Binder design review: an Actinomycetes lipoprotein with a Yx(FWY)xxD motif

Target sequence: MRAPMFLLGVALIATTAACGGTSGPAGQSAPATAGGESNAGQNPVRVQVEESSLGPILTDQNGRTLYAFLNDKDGTSSCTDECVATWPALISREPATTGTGASPDLLSQTDRAEGTSQATYGDWPLYYYVGDVGPGDVDGQGVDNVWFAVGADGTLVRTMP

Starting binder sequence: DDNLTPEEREIEMKILRYQIEILKRIIYNNPSGDKPFSFKEMFIIIMIRRAMKIRLRELEAQQ

Modelled complex:
């Protein structure tokens, strides 16, 4: 038995996202693309540590939060198919580099089944979360009790926001 | 809509904050035993909430 999607107050959503009337700067309201998968081959990937509401966490060069998946123990990238639509893998065609606070010795990469290369840190394959609008967002933290931000030492941050 | 009065903007922002919080609870409280939403339905919920956050930030920037 499936919960009806219509209980989300679709009518209210339509009014707040009102077509036409919310024609404010679509260019500005189109936030910088979430980045993850779409940044392959454009800019070098850099992994760094930034302060957040969770404390110091791993981010990309734009300050976007990076997450690990508990099922990826031993460094195997197991978020595939529909999973990767919600949690885009941090694809790195060229080896990623480290910025402030990140340890180069912890940064590596792993192959995904489709032949792309994903950045890892502390043996954790790294992902974005599509629910994060921009830098500073940590809305992926603790989702399903298996998604967590990564600390500078390569361990998972278990603090909840 | 860009020509909201200050009062209308505050009302819309309050509604958005409330809806964003409700959807957050749905996303985080997806019970481990019974999953009332499919993966695709959950993705849609996440994307709706994301759009609400974008709209809220646009309104906050107009203040």
């Amino acid at each position: 038995m499936r919960a009806p999607m219509f209980l989300l107050g679709v009518a209210l959503i339509a009014t707040t996202a009102a077509c036409g009337g919310t024609s404010g700067p679509a260019g500005q309201s189109a936030p910088a693309t979430a980045g993850g998968e779409s940044n392959a081959g454009q800019n070098p990937v850099r992994v760094q540590v930034e302060e957040s509401s969770l404390g110091p966490i791993l981010t990309d060069q734009n300050g976007r939060t990076l997450y690990a998946f508990l099922n990826d123990k031993d460094g195997t990238s197991s978020c595939t198919d529909e999973c990767v639509a919600t949690w885009p893998a941090l694809i790195s065609r060229e080896p990623a580099t480290t910025g402030t606070g990140a340890s180069p010795d912890l940064l590596s990469q792993t192959d995904r089944a489709e032949g792309t290369s994903q950045a890892t840190y502390g043996d954790w394959p790294l992902y974005y979360y599509v629910g994060d609008v921009g830098p500073g967002d940590v809305d992926g933290q603790g989702v399903d009790n298996v998604w967590f931000a990564v600390g500078a030492d390569g361990t998972l941050v278990r603090t909840m926001p | 809509d860009d020509n909201l009065t200050p009062e209308e903007r505050e009302i819309e922002m309050k509604i958005l904050r409330y809806q964003i919080e409700i959807l957050k609870r749905i996303i985080y409280n997806n019970p481990s035993g019974d999953k009332p939403f499919s993966f695709k339905e959950m993705f849609i919920i996440i994307m709706i909430r994301r759009a609400m956050k974008i709209r809220l930030r646009e309104l906050e920037a107009q203040q």

All structures and changes in binding described here were predicted by computation, and none was measured.

Mutant 1. The replacements p.Glu41Tyr + p.Arg57Lys gave a binder predicted to bind worse than the start. Binder Arg57, in helix 2, had rested against target Val133 and formed a salt bridge with target Asp137. Lysine kept neither contact, and the binder shifted. Position 41 also lost its marginal contact with target Arg2. Either replacement could have been responsible, and the starting sequence remained the working design.

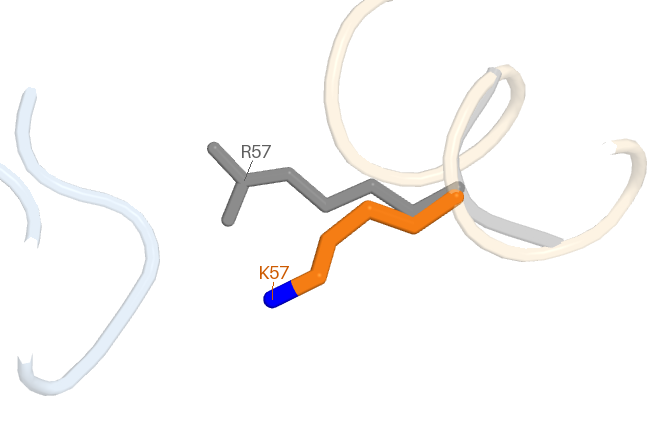
Close-up of p.Arg57Lys with the old binder laid onto the new pose, the old side chain gray and the new one orange; target residues, blue in other close-ups, were too distant to draw. These views use one predicted model apiece and draw its polar contacts as dashes; only those that persist from model to model count as bonds in the text.

Mutant 2. With p.Ile54Ala + p.Glu58Ala, predicted binding stayed about level, and neither replacement was kept. The small Ala54 only grazed target Val133, while position 58 had no steady partner before or after. The binder moved, costing its Tyr28 and Lys53 a hydrogen bond each and separating Lys53 from Val133. The bulk of Ile54 appeared dispensable.

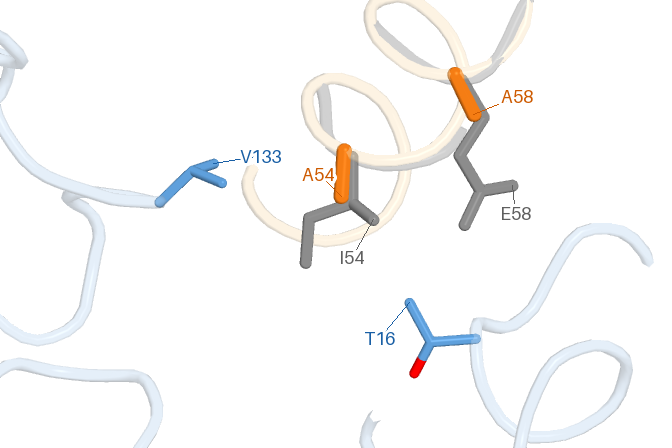
Replacements p.Ile54Ala + p.Glu58Ala with target Thr16 and Val133, the old binder overlaid on the new pose.

Mutant 3. The pair p.Phe39Leu + p.Arg57Lys performed much like the working design in silico and was set aside. In a shifted pose, binder Leu39 retained target Glu82 but lost Cys83, and binder Lys57 scarcely reached target Val133 and Asp137. Lysine was therefore tolerable here, suggesting that the setback in mutant 1 involved Tyr41 or that particular combination.

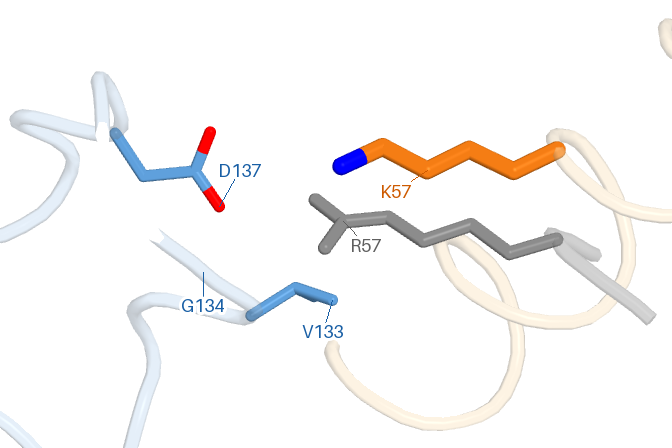
Replacement p.Arg57Lys beside target Val133, Gly134 and Asp137.

Mutant 4. The binder carrying p.Phe37Tyr + p.Phe39Met outperformed the start in silico and became the working design. Its Met39 lay against target Glu82 and Cys83, as phenylalanine had, and loop position 37 still had no stable contact. The pose changed, and binder Asn30 gained a hydrogen bond to target Asp144. Flexible methionine may have let the binder settle differently, but the local contacts did not explain the gain, and neither replacement was tested alone.

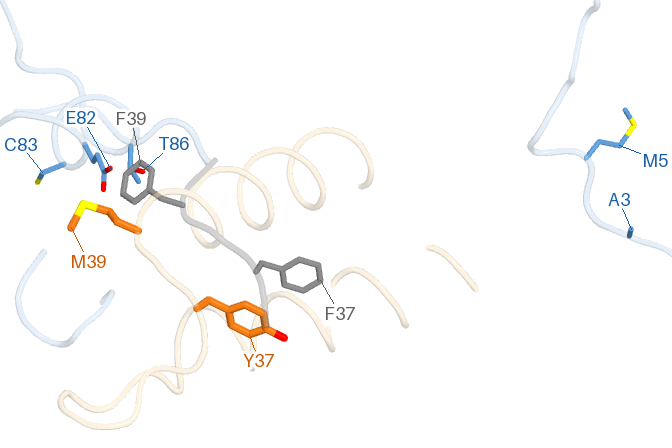
Replacements p.Phe37Tyr + p.Phe39Met with target Ala3, Met5, Glu82, Cys83 and Thr86.

Mutant 5. For p.Tyr28Lys + p.Asn30Ala, expected binding was essentially unchanged, so the working design stood. In helix 1, binder Lys28 preserved the hydrogen bond to the target's Gln141 backbone and the contact with its Val143, but lost Asp139 and Gly142 as the pose moved. Binder Ala30 could not make the side-chain hydrogen bond to target Asp144, which suggested that this bond was not essential.

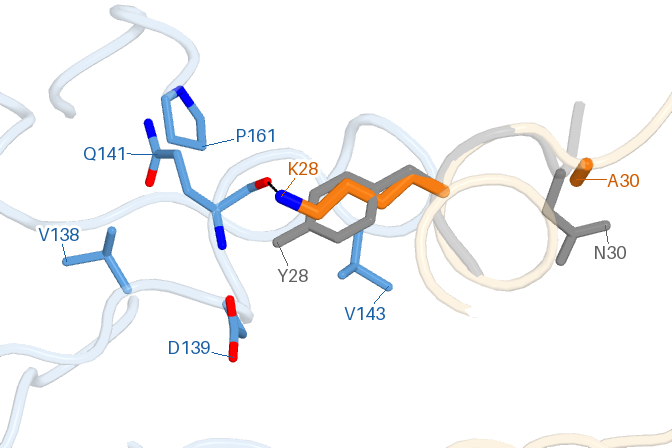
Replacements p.Tyr28Lys + p.Asn30Ala near target Asp139, Gln141 and Val143, the old binder overlaid on the new pose.

Mutant 6. Introducing p.Lys14Ala + p.Met39Gln made little difference to predicted binding, and both were dropped. Binder position 14 had no lasting contact in either form. Gln39 stayed against target Glu82 and gave up target Cys83 in a shifted pose. As with leucine earlier, reaching Cys83 seemed optional.

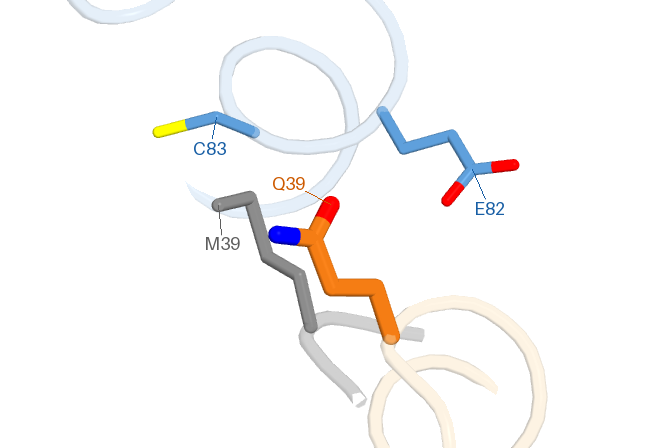
Replacement p.Met39Gln beside target Glu82 and Cys83.

Mutant 7. The combination p.Lys35Arg + p.Arg50Gln was expected to be a far weaker binder and was discarded. Binder Arg50 had hydrogen-bonded to the backbone of target Val130 and lain along Gly131 and Val133, despite the nearby positive charge of target Arg64. Glutamine lost these contacts and met target Ala34 instead, while the binder moved and its Asn30 lost target Asp144. Since Arg35 preserved the salt bridge to Asp144, position 50 was the likelier cause.

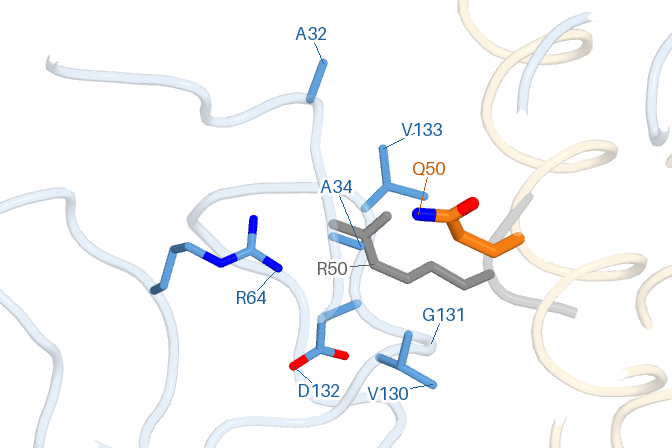
Replacement p.Arg50Gln among target Ala34, Arg64, Val130, Gly131 and Val133.

Mutant 8. The combination p.Pro31Ala + p.Lys35Glu was predicted to bind better, and both replacements entered the working design. Binder Ala31 touched target Asp144, where proline had made no steady contact. Position 35, now negative, exchanged its salt bridge with Asp144 for packing against target Arg2. In the new pose, binder Tyr37 met Arg2 and hydrogen-bonded to the target's Ala3 backbone, and binder Tyr28 settled against target Gln141, although the Asn30 bond was lost. Closer engagement of the target's N-terminus plausibly helped, but the two replacements' effects could not be separated.

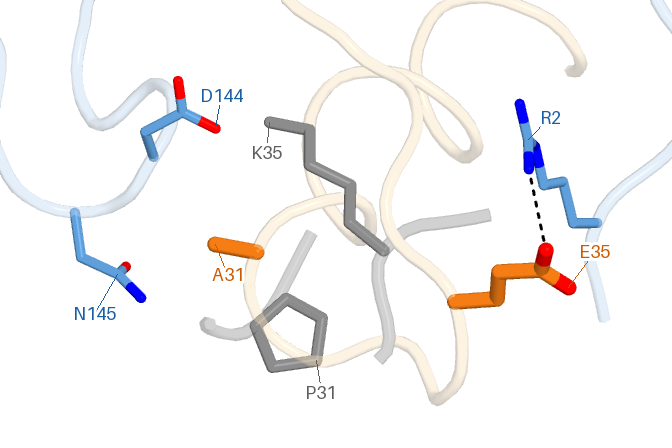
Replacements p.Pro31Ala + p.Lys35Glu with target Arg2, Asp144 and Asn145, the old binder overlaid on the new pose.

Mutant 9. In silico, p.Ser32Tyr + p.Ile48Thr roughly matched the working design and was not adopted. Binder Tyr32 merely brushed target Asn145, and Thr48 maintained the contact with target Leu12, perhaps through its methyl group. Hydrogen bonds appeared from binder Asn30 to target Asp144 and from the binder's Glu35 backbone to target Arg2, without evident benefit.

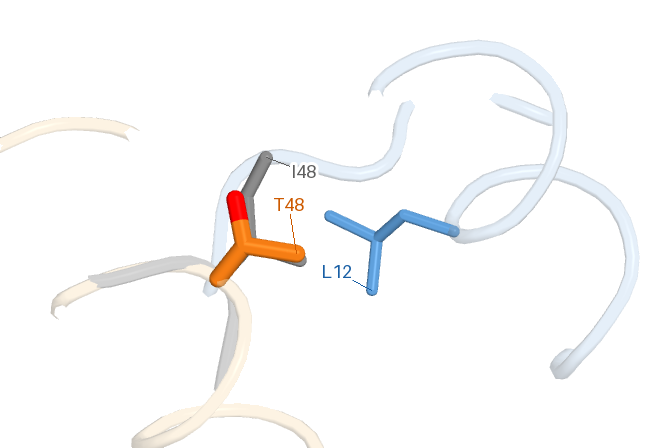
Replacement p.Ile48Thr beside target Leu12.

Mutant 10. A binder with p.Phe43His + p.Ile44Val was predicted to bind about equally well, leaving the working design in place. Its Phe43 had contacted target Ala85, Thr86 and Val130. Histidine kept Ala85 and hydrogen-bonded to Thr86, possibly offsetting the lost nonpolar contact. The shorter Val44 still reached target Met5.

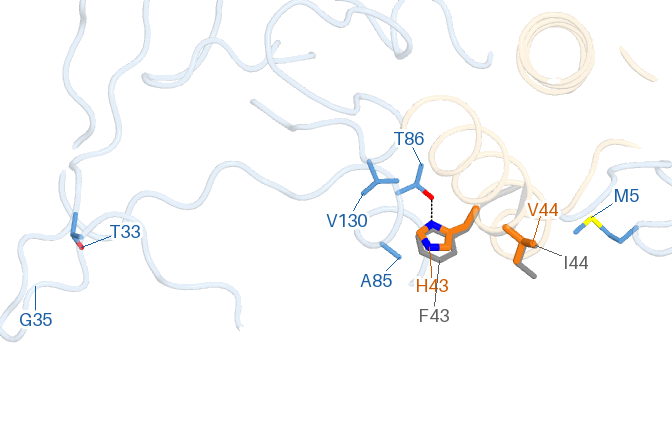
Replacements p.Phe43His + p.Ile44Val with target Met5, Ala85, Thr86 and Val130.

Mutant 11. Pairing p.Ser32Tyr + p.Phe43His left expected binding about the same, and neither was carried forward. Binder Tyr32 again skimmed target Asn145, and His43 repeated its hydrogen bond to target Thr86, while binder Ile46 lost target Val130. This supported the view that position 43 could accept a more polar ring.

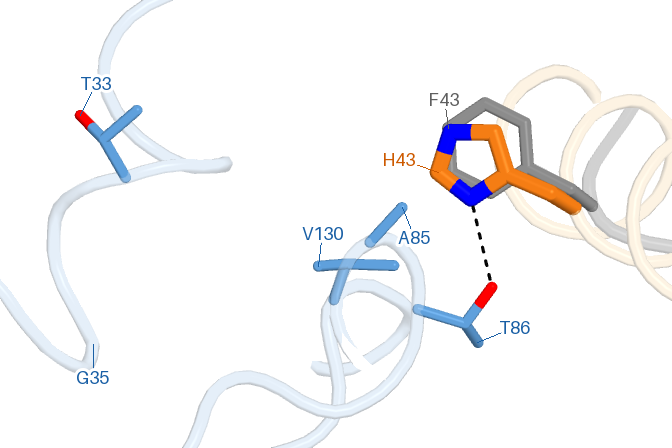
Replacement p.Phe43His near target Ala85, Thr86 and Val130.

Mutant 12. The replacements p.Asp1Ser + p.Tyr18Ile had no clear effect on predicted binding and were not retained. Binder Asp1 had only a glancing contact with target Ala18, which serine lost, and binder position 18 had no steady partner either way. Both sites appeared peripheral, and a new contact between binder Leu23 and target Leu12 brought no apparent advantage.

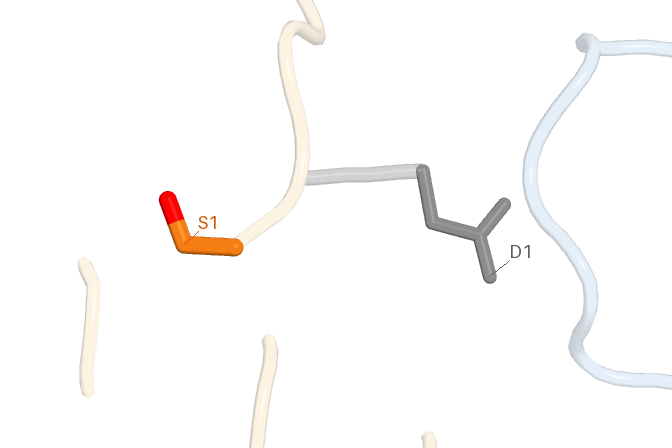
Replacement p.Asp1Ser, the old binder overlaid on the new pose, with no target residue near enough to draw.

Mutant 13. With p.Pro36Asn + p.Arg50Leu, the binder greatly underperformed the working design in silico and was rejected. Leu50 contacted target Gly131 and Val133, but its nonpolar side chain could not hydrogen-bond to the Val130 backbone. Position 36 lost a faint contact with target Arg2. The pose also shifted, breaking binder Tyr37's bond to target Ala3 and binder Glu41's contacts with target Arg2 and Met5. A second large loss on replacing Arg50 implicated its hydrogen bond, although the loop replacement may have contributed.

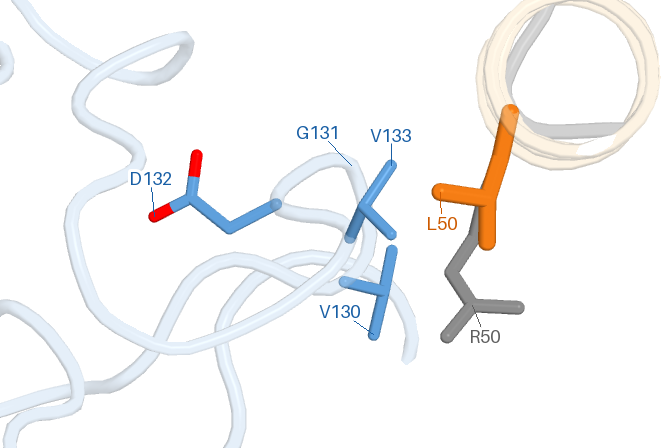
Replacement p.Arg50Leu with target Val130, Gly131, Asp132 and Val133, the old binder overlaid on the new pose.

Mutant 14. The pair p.Ile15Glu + p.Gln19Thr was expected to be neither a stronger nor a weaker binder, so the working design stayed. Binder position 15 made no stable contact in either form, and Thr19 lost glutamine's slight contacts with target Ala11 and Thr15. Binder Ile44 also parted from target Met5. This stretch of helix 1 seemed to contribute little.

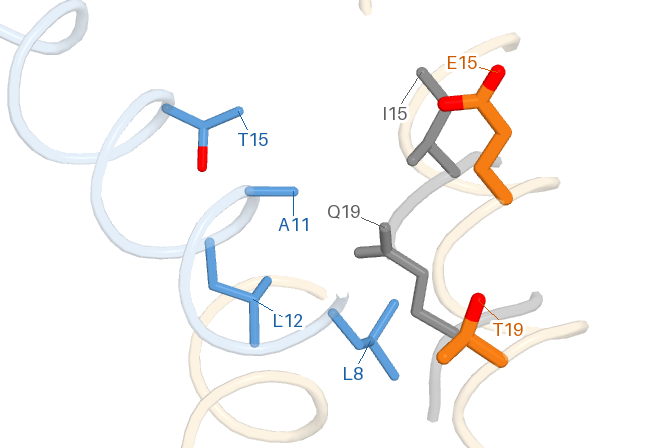
Replacements p.Ile15Glu + p.Gln19Thr with target Leu8, Ala11, Leu12 and Thr15.

Mutant 15. After p.Tyr28Gln + p.Ile54Val, predicted binding was similar, and neither replacement was taken up. Binder Gln28 lost the ring's packing against target Gln141, Val143 and Met160 and its bond to Asp139. Like lysine before it, it kept the hydrogen bond to the Gln141 backbone, which may have sufficed. Binder Val54 still met target Val133, while binder Lys53 traded its bond to target Gly131 for a salt bridge with target Asp137.

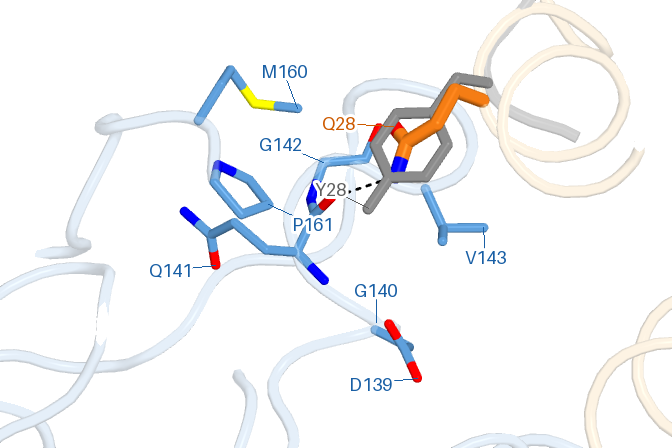
Replacement p.Tyr28Gln among target Asp139, Gln141, Val143 and Met160.

Mutant 16. The binder bearing p.Ile46Leu + p.Lys53Arg was predicted to bind much worse and was not kept. Its Leu46 retained target Tyr129 and Val130 and added Thr86. Its Arg53 preserved lysine's contacts with target Gly131, Val133 and Asp139 and added a salt bridge to Asp137. Elsewhere, packing was lost between binder Tyr28 and target Gln141, and between binder Phe43 and target Val130. These contacts did not account for so large a drop, and neither replacement could be singled out.

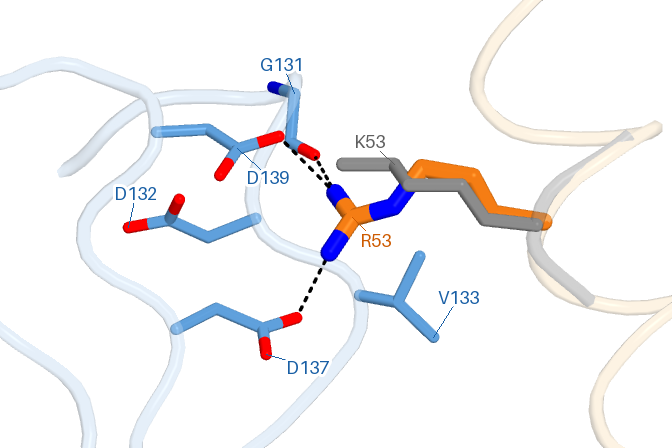
Replacement p.Lys53Arg with target Gly131, Val133, Asp137 and Asp139.

The best design overall was mutant 8, which carried p.Pro31Ala + p.Lys35Glu + p.Phe37Tyr + p.Phe39Met. It outperformed the start in silico, and its interface was modelled with confidence.

Final binder sequence: DDNLTPEEREIEMKILRYQIEILKRIIYNNASGDEPYSMKEMFIIIMIRRAMKIRLRELEAQQ

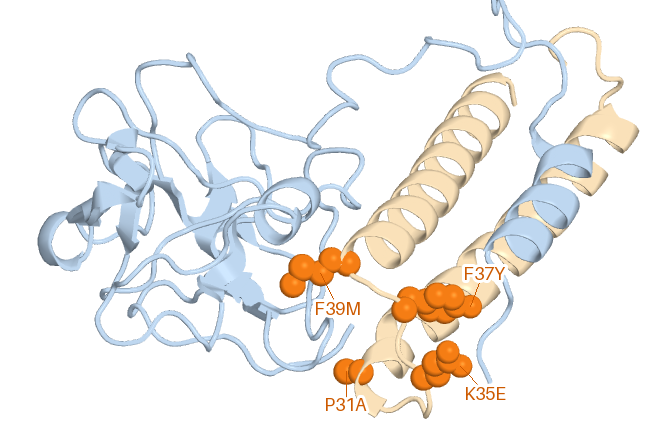
The whole final complex, with the target pale blue, the binder pale orange and the side chains that differ from the start as orange spheres.

The predictions favored a binder whose helix 2 presented basic and nonpolar side chains to the target stretch from Tyr129 to Asp139. Binder Arg50, bonded to the target's Val130 backbone, had the best case for being preserved. Binder Arg49 and Lys53 paired with target Asp139, and the more replaceable Arg57 with target Asp137. Beside them, binder Phe43, Ile46 and Met47 covered Val130, while Met39 and Lys40 met target Glu82. At the target's N-terminus, the predictions favored acidic binder residues at 35 and 41 near Arg2, and tyrosine at 37 bonded to the Ala3 backbone. In helix 1, they favored a design with small Ala31 and a side chain at 28 able to hydrogen-bond to the target's Gln141 backbone.

Binder positions 28, 39, 43, 44, 48 and 54 accepted smaller or more polar residues without predicted gain. The models argued against glutamine or leucine at 50, Leu46 combined with Arg53 and, more tentatively, tyrosine at 41, though all of this evidence came from paired replacements. Extra contacts alone were no assurance of better predicted binding.